Substitutions in a nanobody directed at a DUF7716 protein

The target was a DUF7716 domain-containing protein from Burkholderiales.

Target sequence: MKTYRSVQDLLDELDSLDWDSALFVDHRAWMADPWHAEILLLEGDDELEDVAPGTHLPKIAKSRNMRQLFDMQTFRGIVEFERRRNSTASLADIVFAVNYYREMDDFYDPQD

Starting nanobody, numbered sequentially along the chain: QVQLQESGGGLVQAGDSLRLSCTTSGSEYLPSVVGWFRQAPGEEREFGASILLFGVTKYADSVKGRFTISRDNAKNTVYLQMNSLKAEDTAVYYCAANYGIRLTNPEDAAYWGQGTQVTVSS

All structures and binding effects described here were computed rather than measured and should be read as predictions.

The first trial combined Val56Thr in CDR2 with Ile101Val and Arg102Lys in CDR3. Against the starting sequence, these substitutions were predicted to make a better binder. Position 56 made no lasting contact in either form. The smaller Val101 stayed against target Phe96, Asn99, Tyr100 and Glu103 but lost Met104, while Lys102 settled against the oppositely charged Glu103, which arginine had only grazed. No single substitution could be credited, and all three passed into the parent sequence, the best design so far.

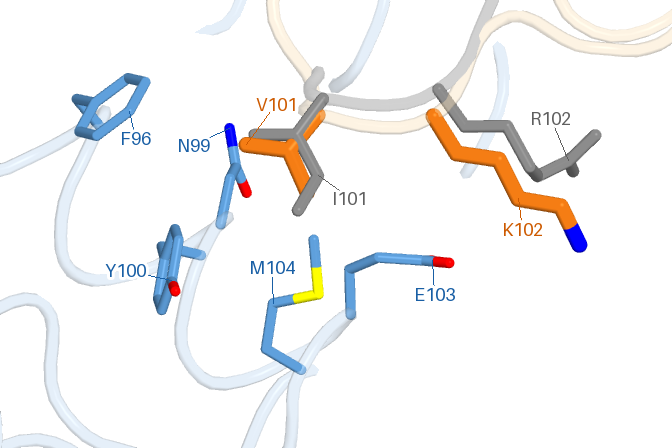
Ile101Val and Arg102Lys, with old side chains in gray, new ones in orange, and target Phe96, Asn99, Tyr100, Glu103 and Met104 in blue. Here and below, any dashes link polar atoms that lie close in one sampled model; the description keeps to bonds found in a majority of the models.

What Tyr99Arg in CDR3 did was reduce predicted binding sharply. The tyrosine had rested against target Met31, Ala32, Pro34 and Trp35, with its backbone hydrogen-bonded to the backbone of Met31 and to target Asn99. The arginine variant could not be placed reliably, perhaps because a flexible, charged side chain suited this nonpolar patch poorly. Tyr99 was kept.

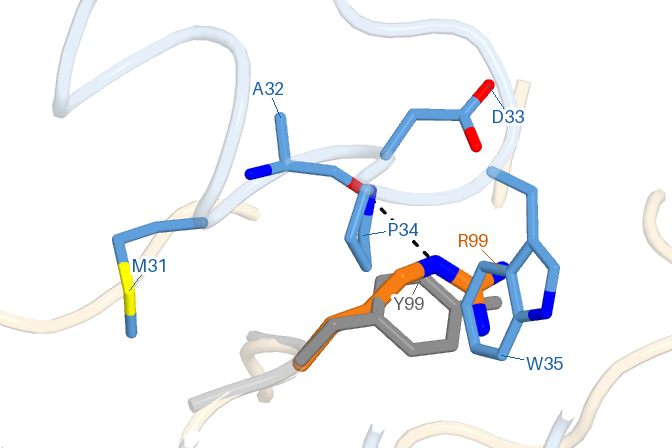
Tyr99Arg beside target residues Met31 through Trp35.

With Tyr99Lys introduced instead, the computed affinity fell steeply. Again no dependable binding pose emerged. Lysine probably could not replace the broad ring surface against target Pro34 and Trp35, and the parent sequence stood.

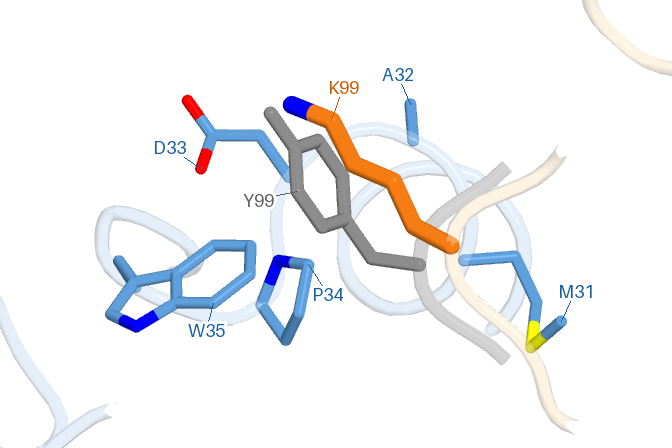
Tyr99Lys with target Met31, Ala32, Pro34 and Trp35.

For Leu53Ile in CDR2, the predicted result was a gain over the parent sequence. Both isomers touched target Phe96, and elsewhere binder Val101 lost its contact with target Asn99. These contacts did not explain the improvement. Ile53 was carried forward.

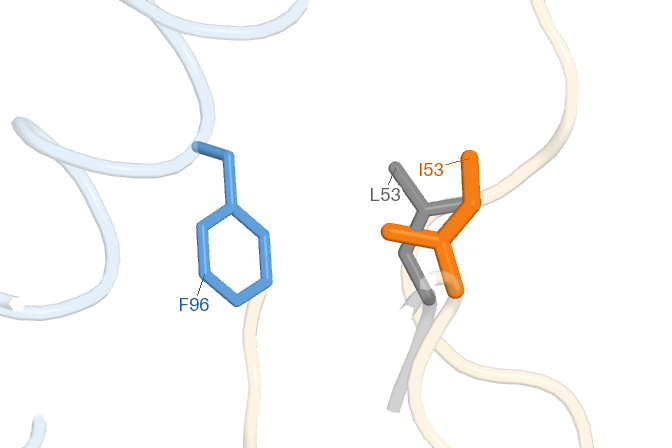
Leu53Ile next to target Phe96.

With Ser32Phe in CDR1, the nanobody was expected to bind more avidly. Serine had reached only target Phe96, whereas phenylalanine also met Trp35, Ala92 and Val95. The ring thus bridged a target loop and helix, probably burying hydrophobic surface that the small, polar serine had left uncovered. Phe32 joined the parent sequence. In models of this new parent, binder Val101 touched target Met104 again, and both Val101 and Lys102 formed hydrogen bonds with target Glu103.

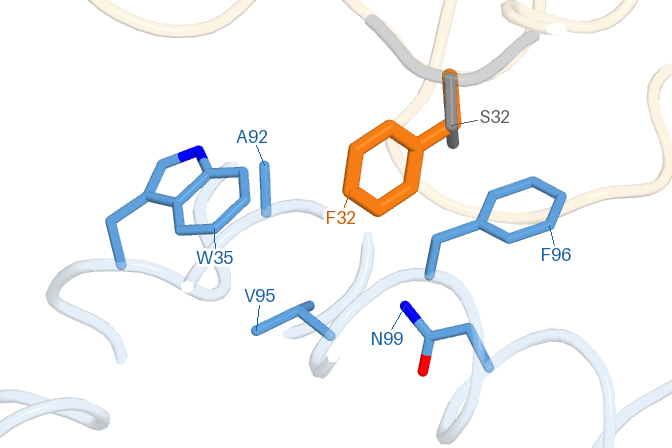
Ser32Phe among target Trp35, Ala92, Val95 and Phe96.

For Tyr29Leu in CDR1, the computed verdict on binding was strongly unfavorable. Tyrosine had lain against target Trp35 and Ala92, and with leucine the complex had no trustworthy arrangement. Hydrophobic character alone was apparently insufficient here, and Tyr29 stayed.

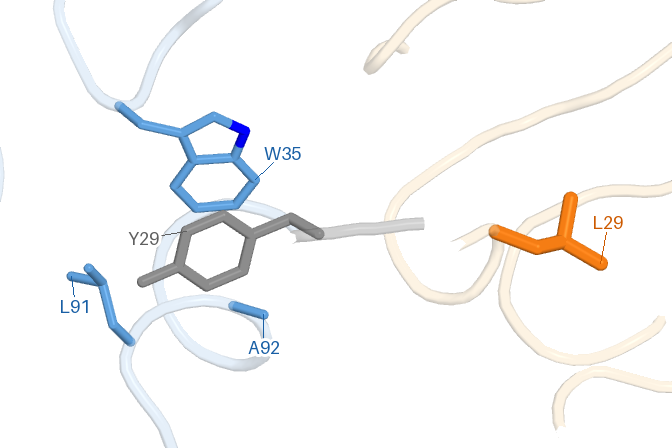
Tyr29Leu laid onto the parent's pose, with target Trp35, Leu91 and Ala92.

The next trial combined Phe32Ile, Phe54Leu and Val101Ile, one in each CDR. Against the parent sequence, they were predicted to make a far poorer binder. Ile32 kept target Phe96 but lost Trp35, Ala92 and Val95. Leu54 still touched target Phe96 and Tyr108, and Ile101 kept the valine's neighbors, although it and binder Lys102 lost their hydrogen bonds to target Glu103. Reduced coverage at position 32 was a plausible cause, but this trial did not isolate it. None of the substitutions was retained.

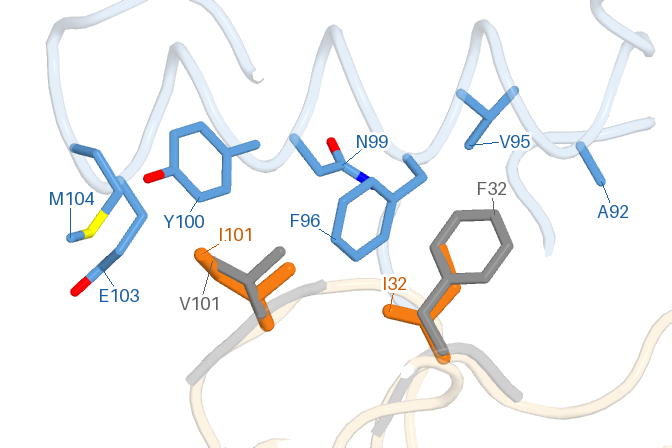
Val101Ile and Phe32Ile with target Ala92, Val95, Phe96, Tyr100, Glu103 and Met104.

The effect of Phe32Trp was to weaken modeled binding greatly. Tryptophan kept all of the phenylalanine's partners and added target Asn99, but binder Ile53 came away from target Phe96. The larger ring may have crowded the site and disturbed its neighbors, so that wider contact did not mean a better fit. Phe32 remained.

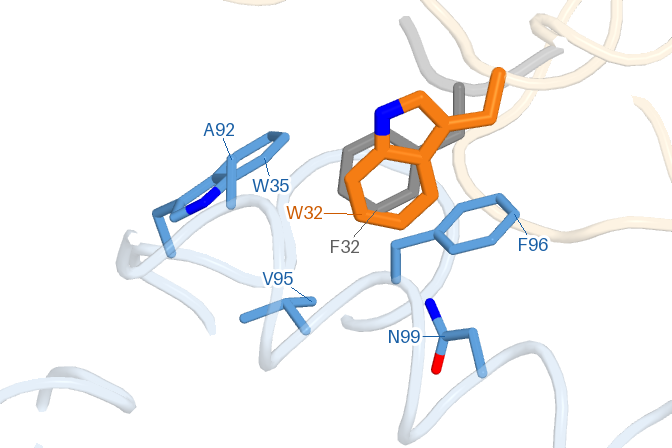
Phe32Trp among target Trp35, Ala92, Val95, Phe96 and Asn99.

With Phe32Ile introduced alone, predicted affinity dropped far below that of the parent sequence. Isoleucine touched target Val95 and Phe96 but not Trp35 or Ala92. Binder Leu52 gained contact with Phe96, while CDR3 lost contacts with target Met31 and Met104 and a hydrogen bond to Glu103. The shorter, branched side chain seemed unable to span the site and was not adopted.

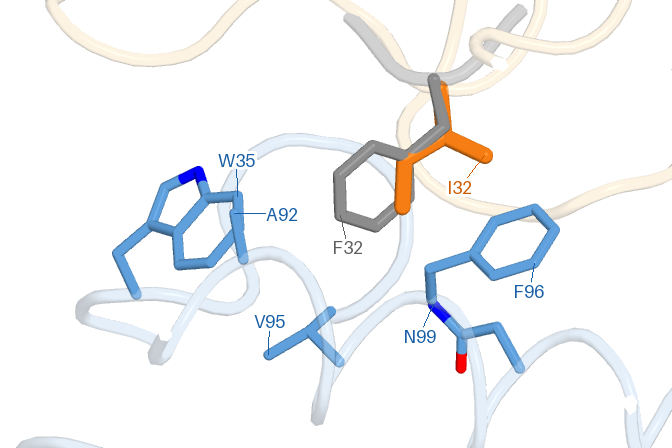
Phe32Ile with target Trp35, Ala92, Val95 and Phe96.

When Tyr29Leu, Ile53Val and Asn98Ser were examined together, the result was a large loss in predicted binding. In the parent, Tyr29 had met target Trp35 and Ala92, Ile53 had met Phe96, and Asn98 in CDR3 had only brushed Met31. The variant could not be positioned with confidence and was set aside. Since Tyr29Leu alone had done the same, little could be learned about the other two substitutions.

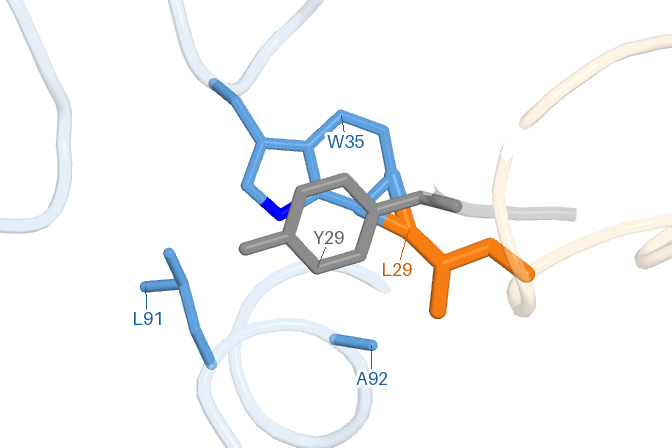
Tyr29Leu near target Trp35, Leu91 and Ala92.

With Val101Glu, the nanobody was expected to bind much less avidly. Glutamate gave up the valine's contacts with target Phe96, Tyr100 and Met104 and placed its negative charge close to target Glu103. The hydrogen bonds from binder positions 101 and 102 to Glu103 also vanished. Charge repulsion and lost hydrophobic burial probably both contributed, and valine was kept.

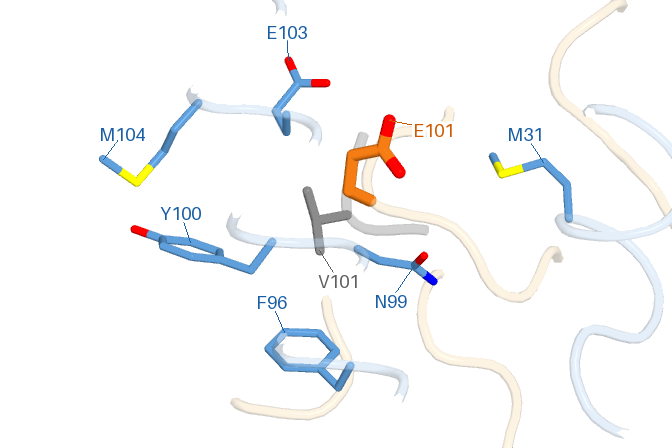
Val101Glu with target Phe96, Tyr100, Glu103 and Met104.

For Ala110Val in CDR3, the predicted verdict was about neutral. Valine preserved the contact with target Ala32 and added Met31, and the backbone of binder Ala109 gained a hydrogen bond to target Arg28. The position apparently had room for a larger group, but the additions brought no clear benefit, and the parent sequence kept Ala110.

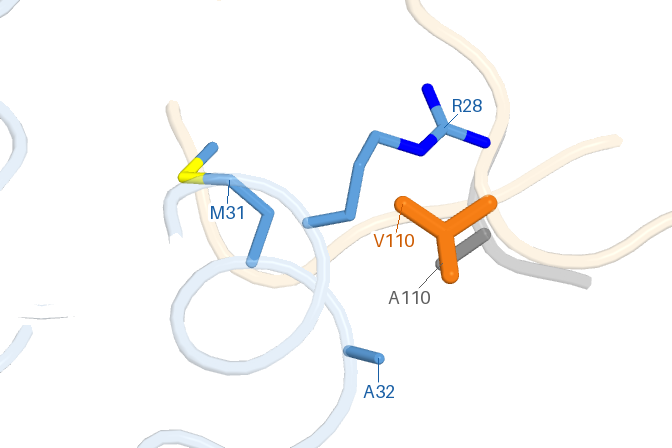
Ala110Val beside target Arg28, Met31 and Ala32.

Against the parent sequence, the combination of Tyr29Val, Gly100Phe and Val101Asn was predicted to leave a much poorer binder. Val29 still reached target Trp35 and Ala92. Where glycine had only skimmed the surface, Phe100 lay against target His27, Met31, Asn99 and Arg102. Asn101 hydrogen-bonded to the backbone of target Asn99 but left Phe96, Tyr100, Glu103 and Met104. Binder Phe54 also lost target Tyr108, and binder Tyr99 lost its packing against Met31 and Ala32. The new contacts seemed a poor exchange for the old, though no one substitution could be blamed. All were discarded.

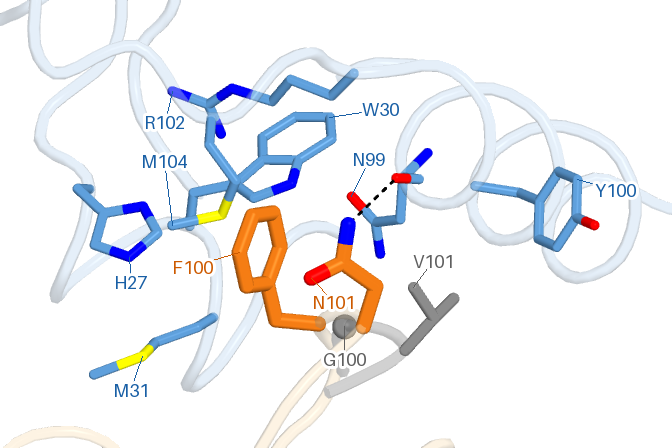
Val101Asn and Gly100Phe with target His27, Met31, Asn99, Tyr100, Arg102 and Met104.

What Phe32Pro, Phe54Gln and Asn98Ala did together was cut computed binding severely. Proline retained only target Phe96, the polar Gln54 scarcely reached Phe96 and Tyr108, and binder Ile53 lost Phe96 altogether. Position 98 remained at the fringe of target Met31. Removing two aromatic rings probably loosened the hydrophobic cluster around Phe96, although the effects could not be separated. The parent sequence was unchanged.

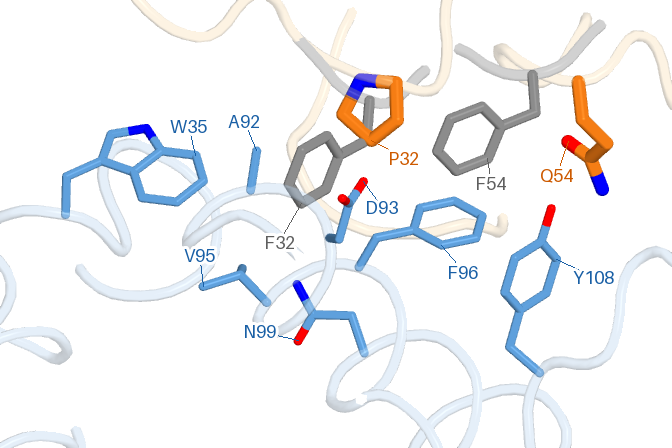
Phe32Pro and Phe54Gln with target Trp35, Ala92, Val95, Phe96 and Tyr108.

With Tyr99Phe introduced, modeled affinity held roughly steady. Phenylalanine preserved both backbone hydrogen bonds and the contacts with target Ala32, Pro34 and Trp35, losing only the packing against Met31. This suggested that the ring mattered and the hydroxyl added little. With no clear gain, Tyr99 stayed.

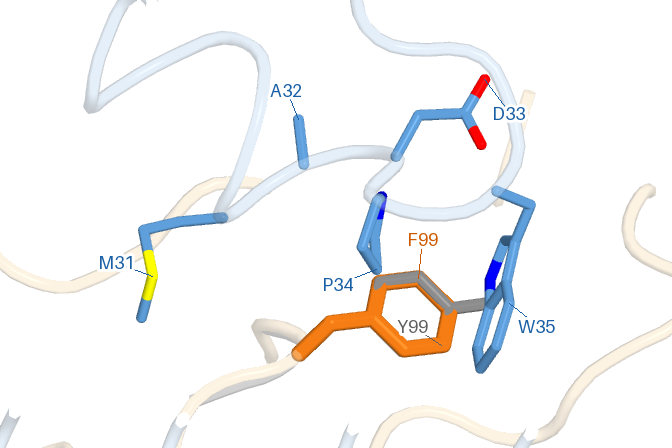
Tyr99Phe beside target residues Met31 through Trp35.

For the Tyr99Leu variant, the predicted result was a heavy loss relative to the parent sequence. Leucine touched target Met31 and Pro34 and kept the hydrogen bond to target Asn99, but it lost Ala32, Trp35 and the backbone pairing with Met31. Taken with the arginine, lysine and phenylalanine variants, this pointed to a need for a flat aromatic ring. Leucine was rejected.

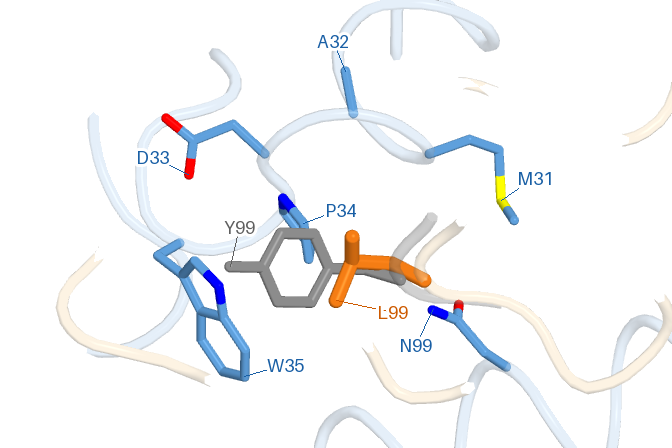
Tyr99Leu with target Met31, Ala32, Pro34, Trp35 and Asn99.

With Tyr29Ala, the nanobody was expected to bind less avidly. Alanine still touched target Trp35 but no longer Ala92, and the backbones of binder Val101 and Lys102 lost their hydrogen bonds to target Glu103. The tyrosine ring probably supplied useful surface and was retained. The penalty was milder than with leucine, however, so size alone could not explain this position.

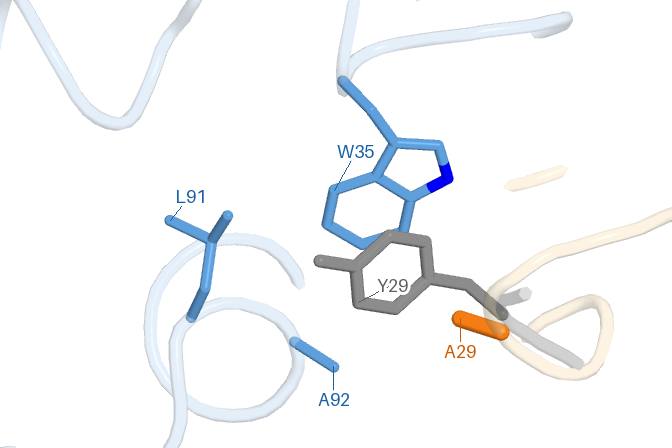
Tyr29Ala near target Trp35, Leu91 and Ala92.

For Phe32Met, the computed verdict was highly unfavorable. Methionine held none of the ring's contacts steadily, and the nanobody shifted on the target. Binder Leu52, Phe54 and Asn98 picked up target Glu103, Tyr100 and Met31, respectively, while Val101 lost Phe96 and Tyr100. A flexible chain may have been unable to anchor the pose as the rigid ring had, and it was not carried forward.

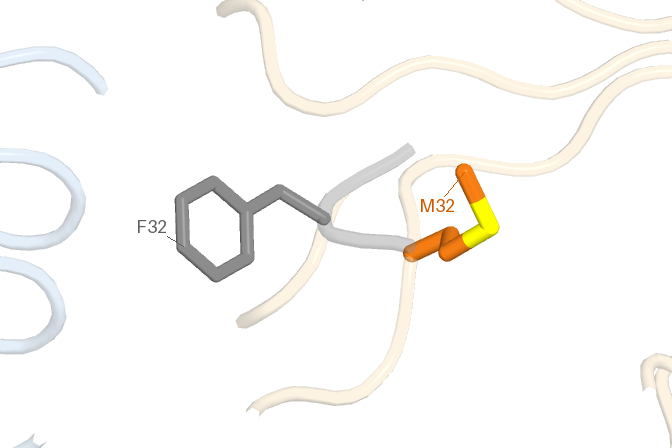
Phe32Met, with the parent nanobody laid onto the variant's pose.

Against the parent sequence, Phe32Leu was predicted to give a far weaker binder. Like isoleucine, leucine reached target Val95 and Phe96 but missed Trp35 and Ala92. Binder Tyr29 also lost Ala92, Val101 exchanged target Met104 for Asn99, and Leu52 gained Phe96. An aliphatic group again seemed unable to bridge the loop and helix, and Phe32 was kept.

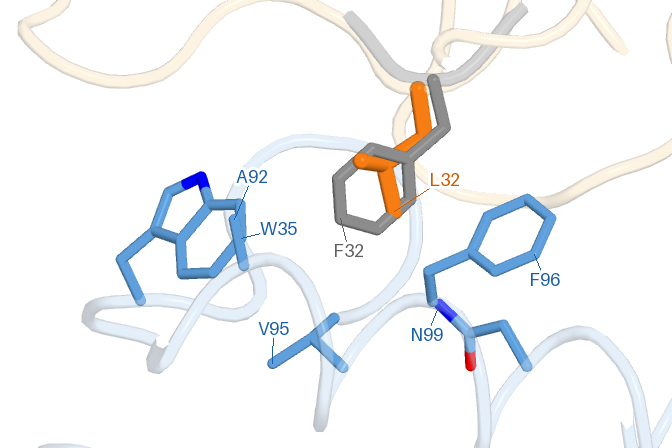
Phe32Leu among target Trp35, Ala92, Val95 and Phe96.

The best design overall carried Ser32Phe, Leu53Ile, Val56Thr, Ile101Val and Arg102Lys. It was predicted to bind far better than the starting nanobody, and its interface was modeled with confidence.

Final sequence: QVQLQESGGGLVQAGDSLRLSCTTSGSEYLPFVVGWFRQAPGEEREFGASILIFGTTKYADSVKGRFTISRDNAKNTVYLQMNSLKAEDTAVYYCAANYGVKLTNPEDAAYWGQGTQVTVSS

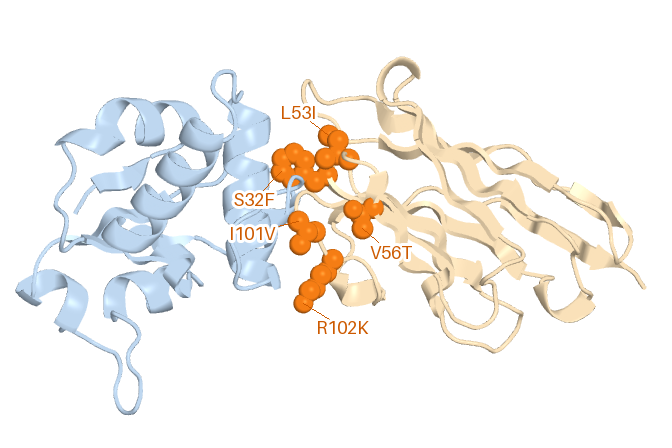
The final complex, with the target in pale blue, the nanobody in pale orange and the side chains that differ from the start as orange spheres.

The predictions favored a binder that covered the target's hydrophobic surface around Trp35 and Phe96 with well-fitted rings. Binder position 32 did best with phenylalanine, which outperformed serine, the aliphatic residues tried and the larger tryptophan. Position 99 called for tyrosine or phenylalanine, with its backbone paired to target Met31, and position 29 did best with tyrosine. Isoleucine was preferred to leucine at 53. Phe54 completed the cluster around target Phe96, although it was never varied alone.

Near target Tyr100 and Glu103, the models favored a nonpolar Val101 followed by Lys102, a pair whose individual benefits were not resolved. Binder Ala110 and Tyr111 lay against target Ala32, and position 110 also accepted valine. The changes to avoid were a positive charge at 99, a negative charge at 101, loss of the ring at 29, 32 or 99, and added bulk that made new contacts at the expense of established ones.